Target: STAS domain-containing protein from Corallococcus, possibly one domain of a longer protein.
Target sequence: MEPSSATVRTLTPTESELAGAGVPLLLADAQRAFSAGVTTLLLDLRRVSRLDARAADTLVRLARRAPGHVRLVLLSPAPSARFILQALRLKEIFEIHEDAAEVLRAAS
Starting nanobody, numbered sequentially along the chain: QVQLVETGGGLVQAGGSLRLSCAASGSTSSIIKVGWFRQAPGKEREFVATIIVRLGITYYADSVKGRFTISRDNGKNMVYLQMHSLKPEDTAIYYCAAKNTPGANIPGNYKYWGQGTQVTVSS

Backbone model:
């Protein structure tokens, strides 16, 4: 939408939105962002202390809904979460960055 | 370091079907995504479909959803584009492309490219 820049939407899911009763809310928020034409969906995980297989499954389900032109980014997962992301190959789906400035620098 | 070779292009009538194949060789273990792009005369190269090879997650351009299917051979190193209900507007050179990073499915993000195979759909 903006003339010369990427359109970035940031979501800050709770642990319930990643792996519990809130999952439908997260997926609906992501779908609204995709329908709005964003070029980057950024999931801020800086306040998430643990990711498990259920959260990883939710992230895969979210990724399957994304249009192909959309960058999918995870911000600042806890160190233990980075292990599970690698073990389930989620680094093949998501760019992983420590802060939003890194996301802008990585864009081209 | 990675070579991609497309086969299966040709002339087909509207409404027909065609299957494109992409054979990858070289250092293929680093490849995360394989995709198909196409370029019609006078137009820019455009995204058609892609697959995250280890996870099987697929993405399609809106113009081909429901008509084209991207898949990977269980034996690895082959990616296919099955095309059904072909239209004259699908006429283009089809390119197989691969990348070793996540990110958006635009031509500039893909590192390795095949030479392309012509698909011509007659009316």
């Amino acid at each position: 939408m903006e003339p010369s820049s990427a359109t970035v939407r940031t979501l800050t899911p709770t642990e319930s939105e990643l792996a519990g009763a809130g999952v439908p809310l997260l997926l609906a928020d992501a779908q609204r962002a995709f329908s709005a034409g964003v070029t980057t969906l950024l999931l801020d995980l800086r306040r998430v202390s643990r990711l498990d297989a259920r959260a990883a499954d939710t992230l895969v389900r979210l990724a399957r809904r994304a249009p192909g032109h959309v960058r999918l980014v995870l911000l600042s997962p806890a160190p233990s979460a980075r292990f599970i992301l690698q073990a389930l190959r989620l680094k093949e789906i998501f760019e992983i960055h420590e802060d939003a400035a890194e996301v802008l620098r990585a864009a081209s | 370091q990675v070579q991609l070779v497309e086969t299966g292009g040709g002339l087909v009538q509207a409404g027909g079907s065609l299957r494109l194949s992409c054979a990858a060789s070289g250092s293929t273990s680093s490849i995360i995504k394989v995709g198909w792009f196409r370029q019609a005369p006078g137009k820019e190269r455009e995204f058609v479909a892609t697959i995250i090879v280890r996870l099987g997650i697929t993405y399609y351009a809106d113009s081909v959803k429901g008509r084209f299917t991207i898949s990977r051979d269980n034996g690895k190193n082959m990616v296919y584009l099955q095309m059904h209900s072909l239209k004259p507007e699908d006429t283009a050179i089809y390119y197989c492309a691969a990348k070793n990073t996540p990110g958006a499915n635009i031509p500039g993000n893909y590192k390795y490219w095949g030479q392309g195979t012509q698909v011509t759909v007659s009316s």
No binding has been measured here: the structures and the rankings alike are computed predictions.

## Mutant 1: position 56

How does the starting design, the first template, respond to G to Y at position 56, in CDR2?

Result: The mutant ranks about the same, so the template stays. G56 only grazes the target's helix residue R64, and Y56 does no more. Elsewhere, the binder's Y59 loses its contact with the target's A66. The large aromatic ring probably adds little because it finds no real surface to rest against.

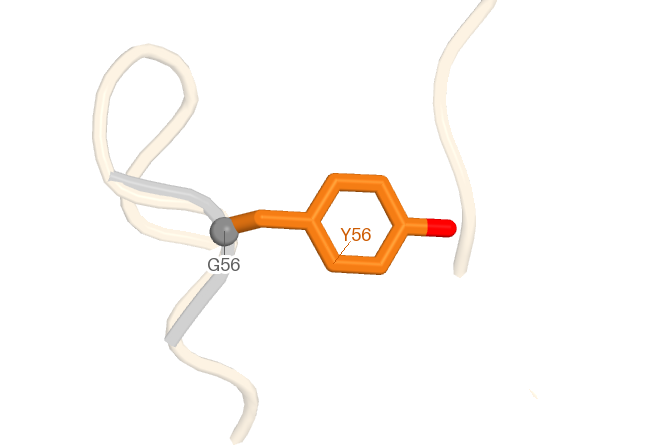
Close-up of G to Y at position 56, with the old side chain gray, the new one orange and the target's residues blue; no target residue is close enough to be drawn. Only one of the repeated predictions is pictured each time, with dashes for its possible hydrogen bonds; the text counts only contacts that most of the models share.

## Mutant 2: positions 101 and 106

What do T to N at position 101 and I to Y at position 106, both in CDR3, do together?

Result: The mutant ranks better and becomes the template. Neither T101 nor N101 has a steady target contact. I106 has none either, but Y106 lies against the target's loop residues E2, P3 and H69, while P102 gains contact with I93. The larger aromatic side chain at 106 plausibly helps by covering more surface, though the mutations are not tested separately.

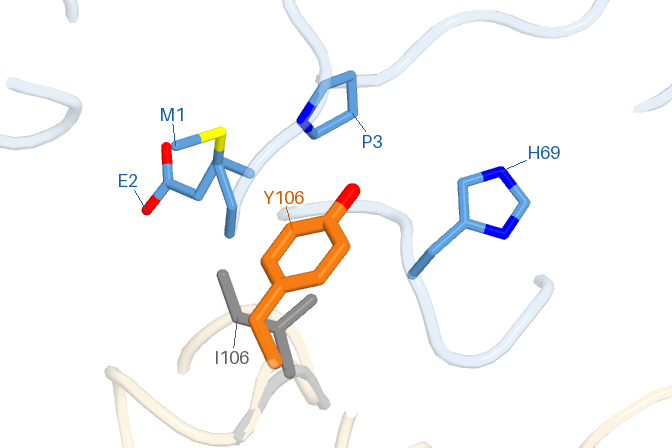
Close-up of I to Y at position 106, with the target's M1, E2, P3 and H69.

## Mutant 3: positions 59 and 105

Can the template take Y to F at position 59, in CDR2, along with N to Q at position 105, in CDR3?

Result: The mutant ranks far worse, and the template stays. In the template, the Y59 side chain hydrogen-bonds to the backbone of the target's A63 and touches A66 and G68. N105 bonds to the backbone of G68 through both its side chain and its own backbone. The model finds no reliable placement for the mutant, so its new contacts cannot be read. F lacks tyrosine's hydroxyl and Q is longer than N; either change could matter, and the pair hides which.

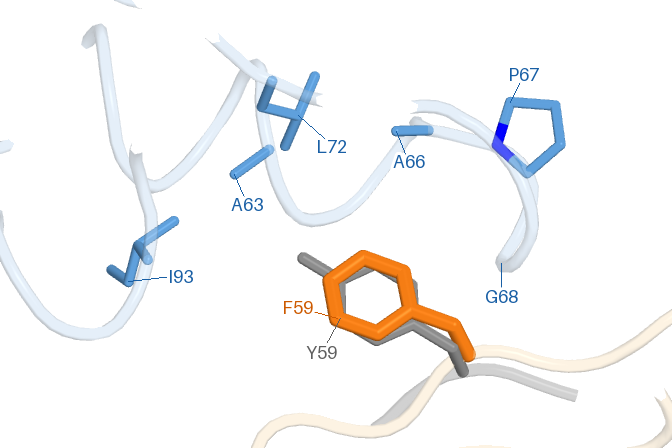
Close-up of Y to F at position 59, with the target's A63, A66, P67, G68, L72 and I93.

## Mutant 4: positions 52 and 106

What follows from I to A at position 52, in CDR2, and Y to G at position 106, in CDR3?

Result: The mutant ranks far worse and is not carried forward. Before the change, I52 sits against the target's helix residue I93, and Y106 covers E2, P3 and H69. Both replacements are much smaller, so lost contact area is a likely cause. The predicted complex is too uncertain to show what remains, and the two losses cannot be weighed separately.

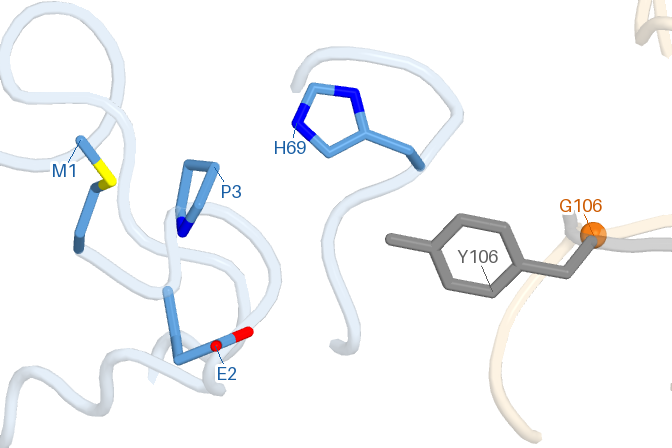
Close-up of Y to G at position 106, with the target's M1, E2, P3 and H69.

## Mutant 5: position 33

Does K to S at position 33, in CDR1, matter to the template?

Result: The mutant ranks better and is the new template. Neither K33 nor S33 has a steady contact with the target. Nearby in the model, A104 now touches the target's H69, while P102 lets go of I93. The mutation removes a positive charge and shortens the side chain, but these small contact shifts do not explain the gain.

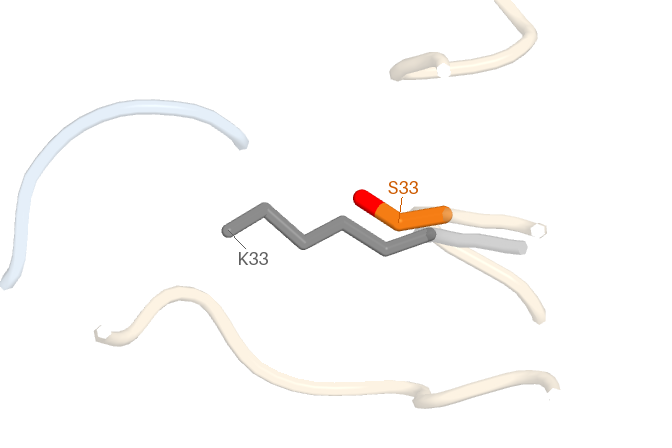
Close-up of K to S at position 33; no target residue is close enough to be drawn.

## Mutant 6: position 32

The target's E92 is acidic, so what does I to R at position 32, in CDR1, bring?

Result: The mutant ranks worse, and the template stays. I32 rests against E92; R32 does too, and adds a salt bridge. Yet R54 and L55 shift toward E92 and lose their contacts with the target's R89. Perhaps a second arginine at an acid already paired with R54 adds little and disturbs its neighbors.

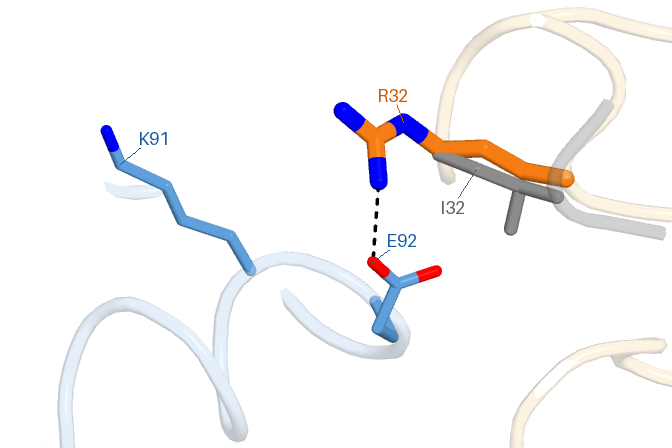
Close-up of I to R at position 32, with the target's K91 and E92.

## Mutant 7: position 59

What if the template's CDR2 tyrosine is replaced by a charged residue, Y to R at position 59?

Result: The mutant ranks far worse and is dropped. Y59 bonds to the backbone of the target's A63 and rests on A66 and G68. The R59 side chain instead bonds to the backbone of P67 and V70, keeping its contact with G68. The binder's F47 also reaches G68, but Y106 loses P3. New hydrogen bonds evidently do not make up for the change; a flexible, charged chain is probably a poor substitute for a flat aromatic one here.

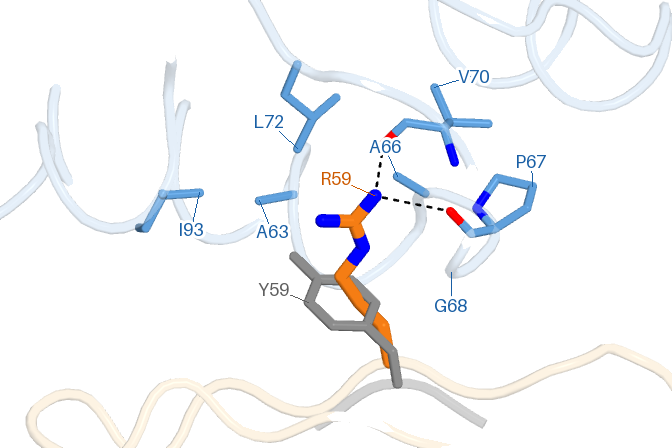
Close-up of Y to R at position 59, with the target's A63, A66, P67, G68, V70, L72 and I93.

## Mutant 8: position 52

How much does a slightly smaller side chain change, with I to V at position 52 in CDR2?

Result: The mutant ranks about the same, and the template is unchanged. I52 touches the target's I93, whereas V52 only skims E92. P102 gains contact with I93, which may offset the loss. V is still branched and greasy, so the modest trimming is plausibly tolerated.

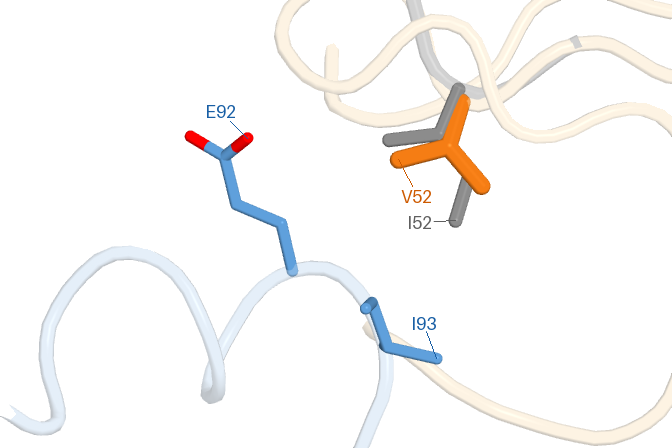
Close-up of I to V at position 52, with the target's E92 and I93.

## Mutant 9: positions 32 and 57

Can greasy residues stand in for one another, with I to V at position 32 in CDR1 and I to L at position 57 in CDR2?

Result: The mutant ranks worse, so the template stays. V32 keeps the contact with the target's E92. L57 keeps R64 and I93 and adds V60, and P102 gains E92 and I93. Only Y106 gives something up, its contact with P3. The contacts therefore do not account for the drop, and neither mutation can be singled out.

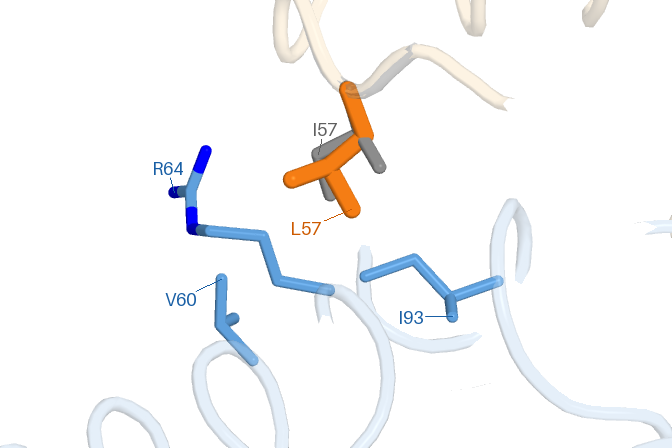
Close-up of I to L at position 57, with the target's V60, R64 and I93.

## Mutant 10: positions 54 and 55

What happens in CDR2 when R to E at position 54 reverses a charge and L to A at position 55 trims a greasy side chain?

Result: The mutant ranks far worse and is rejected. R54 forms a salt bridge with the target's E92, although it also sits near the like-charged R89. E54 still touches both residues but loses the salt bridge. A55 keeps I93 and loses R89, while Y106 loses E2. Placing an acid beside E92 likely hurts, but the smaller residue at 55 may contribute.

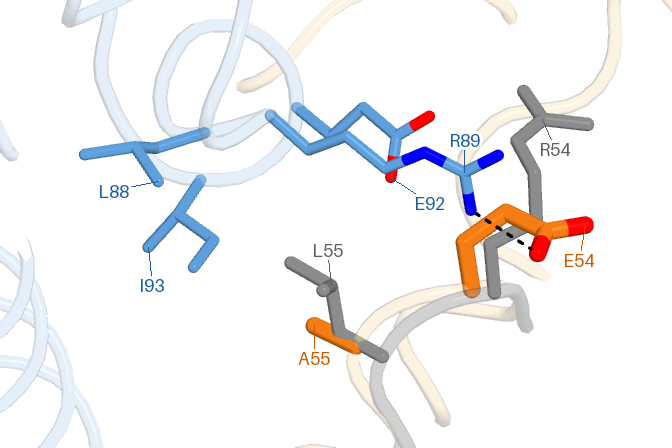
Close-up of R to E at position 54 and L to A at position 55, with the target's L88, R89, E92 and I93.

## Mutant 11: positions 32 and 104

Does I to G at position 32, in CDR1, combine well with A to Q at position 104, in CDR3?

Result: The mutant ranks far worse, and the template remains. G32 loses the steady contact that I32 makes with the target's E92. A104 touches H69; the Q104 side chain bonds to the backbone of T39 and H69 and lies against R71. R54 and L55 no longer touch R89. Losing the side chain at 32 may outweigh the polar gains at 104, but the pair does not settle it.

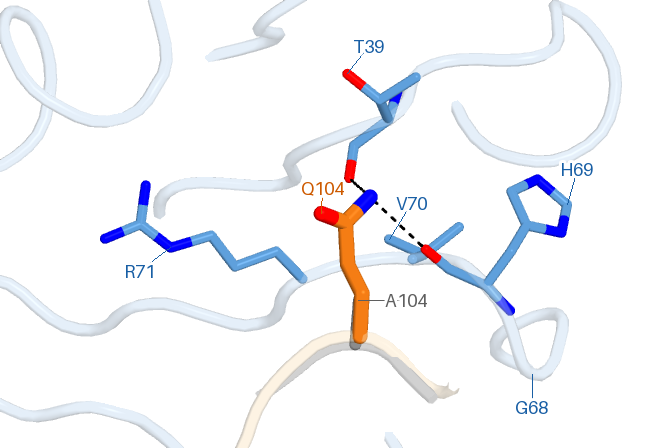
Close-up of A to Q at position 104, with the target's T39, G68, H69, V70 and R71.

## Mutant 12: positions 32 and 59

And how does I to G at position 32 fare beside Y to I at position 59, in CDR2?

Result: The mutant ranks far worse and goes no further. G32 hardly meets the target's E92. I59 loses tyrosine's hydrogen bond to the backbone of A63 and only brushes A66 and G68. P102 gains E92 and I93, without rescuing the rank. Lost size at 32 and lost aromatic and polar character at 59 are both plausible causes.

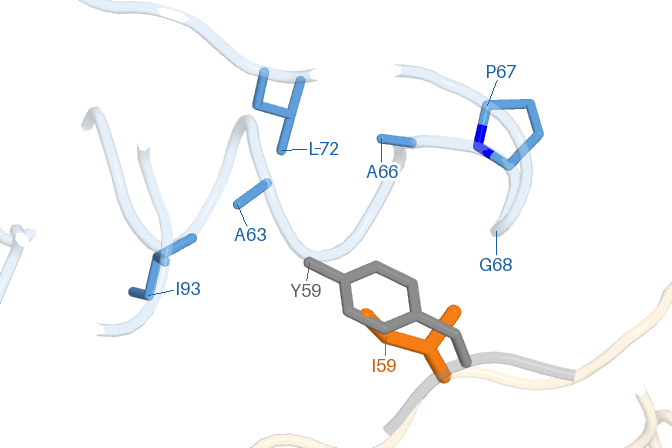
Close-up of Y to I at position 59, with the target's A63, A66, P67, G68, L72 and I93.

## Mutant 13: positions 57 and 59

What becomes of CDR2 with I to Q at position 57 and Y to V at position 59?

Result: The mutant ranks far worse, leaving the template in place. I57 rests on the target's R64 and I93, but Q57 merely grazes K91. V59 has no steady contact in place of tyrosine's bond to A63 and its contacts with A66 and G68. The binder also sits differently on the target, so single contacts say little about cause. Swapping a greasy residue for a polar one and removing an aromatic one may both contribute.

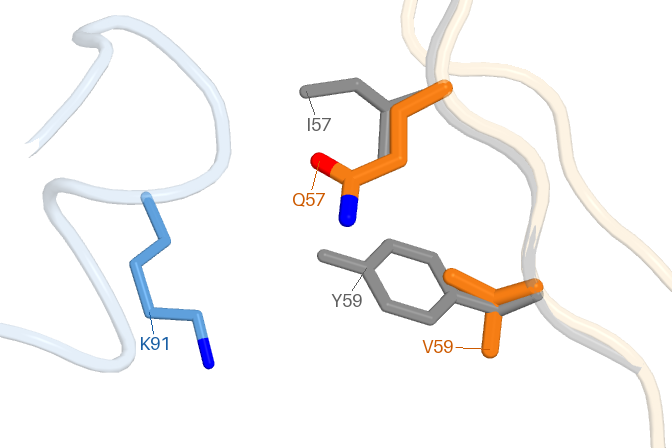
Close-up of Y to V at position 59 and I to Q at position 57, with the old binder laid onto the new pose and the target's K91.

## Mutant 14: position 54

Can an aromatic residue replace the CDR2 arginine, with R to Y at position 54?

Result: The mutant ranks worse, and the template stands. R54 has its salt bridge with the target's E92. Y54 still touches R89, and its backbone hydrogen-bonds to E92, but the charge pairing is gone. P102 gains I93, while L55 loses R89 and Y106 loses E2 and P3. Loss of the positive charge facing E92 is a likely reason.

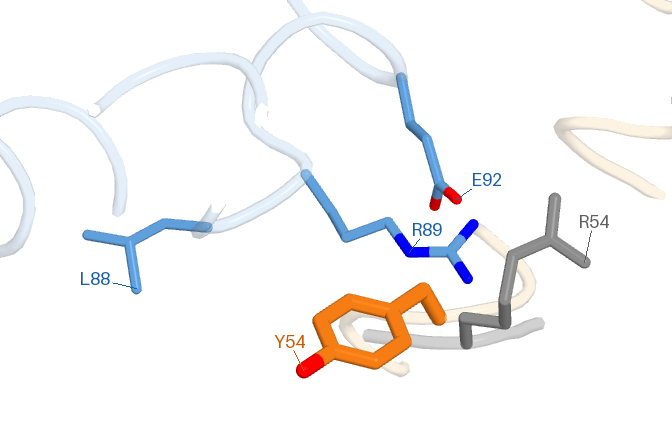
Close-up of R to Y at position 54, with the target's L88, R89 and E92.

## Mutant 15: position 59

Is a small hydroxyl-bearing residue enough, with Y to S at position 59?

Result: The mutant ranks worse and is not kept. The S59 side chain bonds to the backbone of the target's G68, replacing tyrosine's bond to A63, but the contacts with A66 and G68 through tyrosine's bulk disappear. F47 now touches G68, and I57 touches V60. A hydroxyl without the aromatic ring probably covers too little surface.

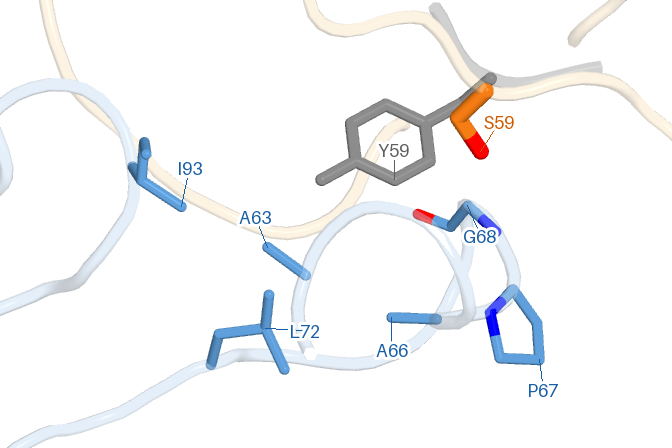
Close-up of Y to S at position 59, with the target's A63, A66, P67, G68, L72 and I93.

## Mutant 16: positions 34 and 103

What do V to T at position 34, in CDR1, and G to R at position 103, in CDR3, change?

Result: The mutant ranks better and becomes the template. Neither V34 nor T34 has a steady target contact. G103 hardly meets the target's strand residue E95, while R103 rests against it, and P102 gains E92 and I93. A longer side chain at 103 may help by covering E95, but the role of position 34 is not isolated.

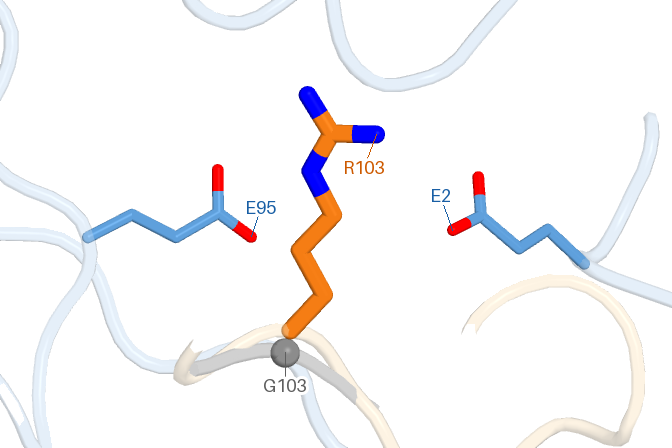
Close-up of G to R at position 103, with the target's E2 and E95.

## Mutant 17: position 103

Does the charge at 103 matter, if the template takes R to L at position 103?

Result: The mutant ranks about the same, so R103 stays. L103 also rests against the target's E95. Since an uncharged side chain does as well, reach and bulk seem to matter more here than positive charge.

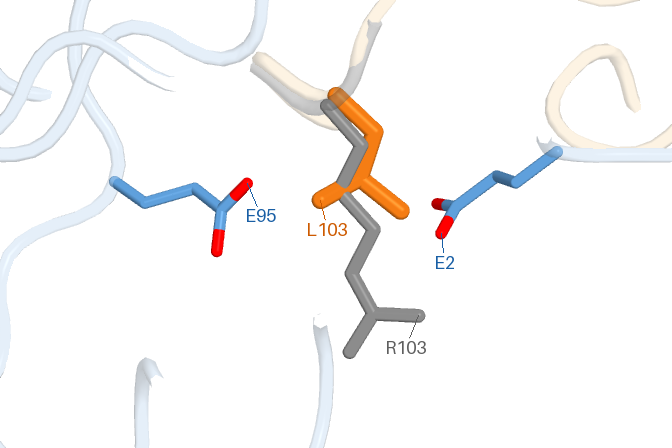
Close-up of R to L at position 103, with the target's E2 and E95.

## Mutant 18: positions 102 and 106

What do P to R at position 102 and Y to Q at position 106 do to CDR3?

Result: The mutant ranks far worse, and the template is retained. P102 touches the target's E92, I93, F94 and E95, while Y106 covers M1, E2, P3 and H69. The model gives no dependable placement for R102 or Q106. Losing a compact residue and an aromatic one could each hurt, and the pair leaves their shares unknown.

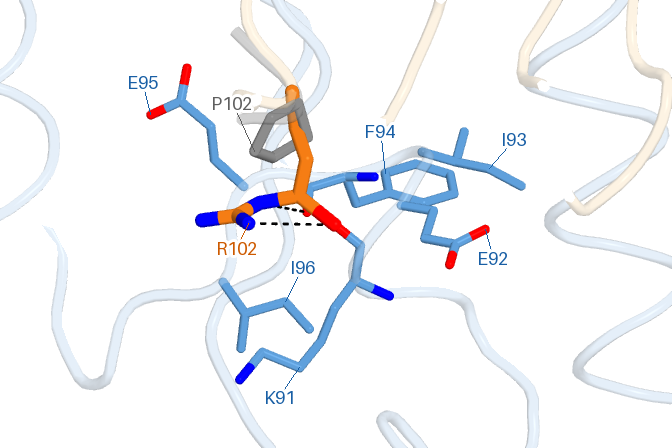
Close-up of P to R at position 102, with the target's K91, E92, I93, F94, E95 and I96.

## The final design

Which design leads overall? It is the template from mutant 16, which carries S33, T34, N101, R103 and Y106 and ranks far better than the start.
Final sequence: QVQLVETGGGLVQAGGSLRLSCAASGSTSSIISTGWFRQAPGKEREFVATIIVRLGITYYADSVKGRFTISRDNGKNMVYLQMHSLKPEDTAIYYCAAKNNPRANYPGNYKYWGQGTQVTVSS

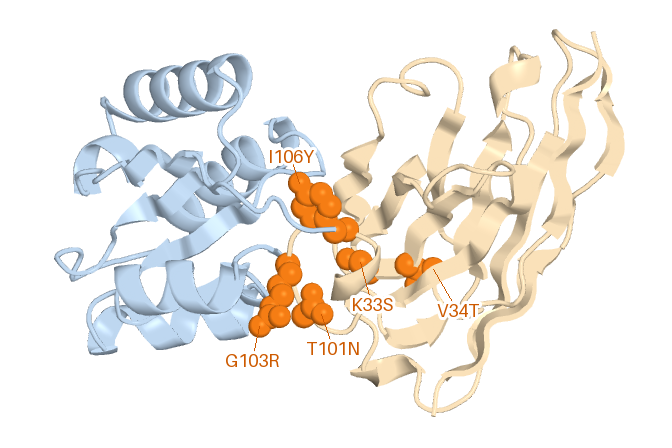
The whole final complex, with the target pale blue, the binder pale orange and the side chains that differ from the start shown as orange spheres.

## What this target wants from a binder

Which positions carry the interface, and what do the predictions favor there?

In CDR2, keep Y59: every replacement tried ranks lower, including R and S on their own. Its aromatic bulk and its bond to the backbone of A63 appear to work together. Keep R54 opposite E92; Y alone ranks worse, and E does badly alongside a second mutation. At 52, a branched greasy residue suits I93, with I and V about equal. Greasy residues also look sensible at 55 and 57, though their replacements are tested only in pairs.

In CDR1, I32 is favored over R even though R gains a salt bridge. The V and G variants also rank lower, but always with a partner mutation. S beats K at 33 for reasons the contacts do not reveal.

In CDR3, Y106 suits the patch around E2, P3 and H69, and a side chain that reaches E95, R or L, suits 103. P102 and N105 look worth keeping, with the doubt that belongs to paired tests.

What should be avoided? The predictions warn against an acid facing E92, against shrinking the residues that cover surface, and against trading a well-fitted side chain for an extra hydrogen bond or salt bridge. Added bulk is no help by itself either: Y56 finds little to touch and changes little.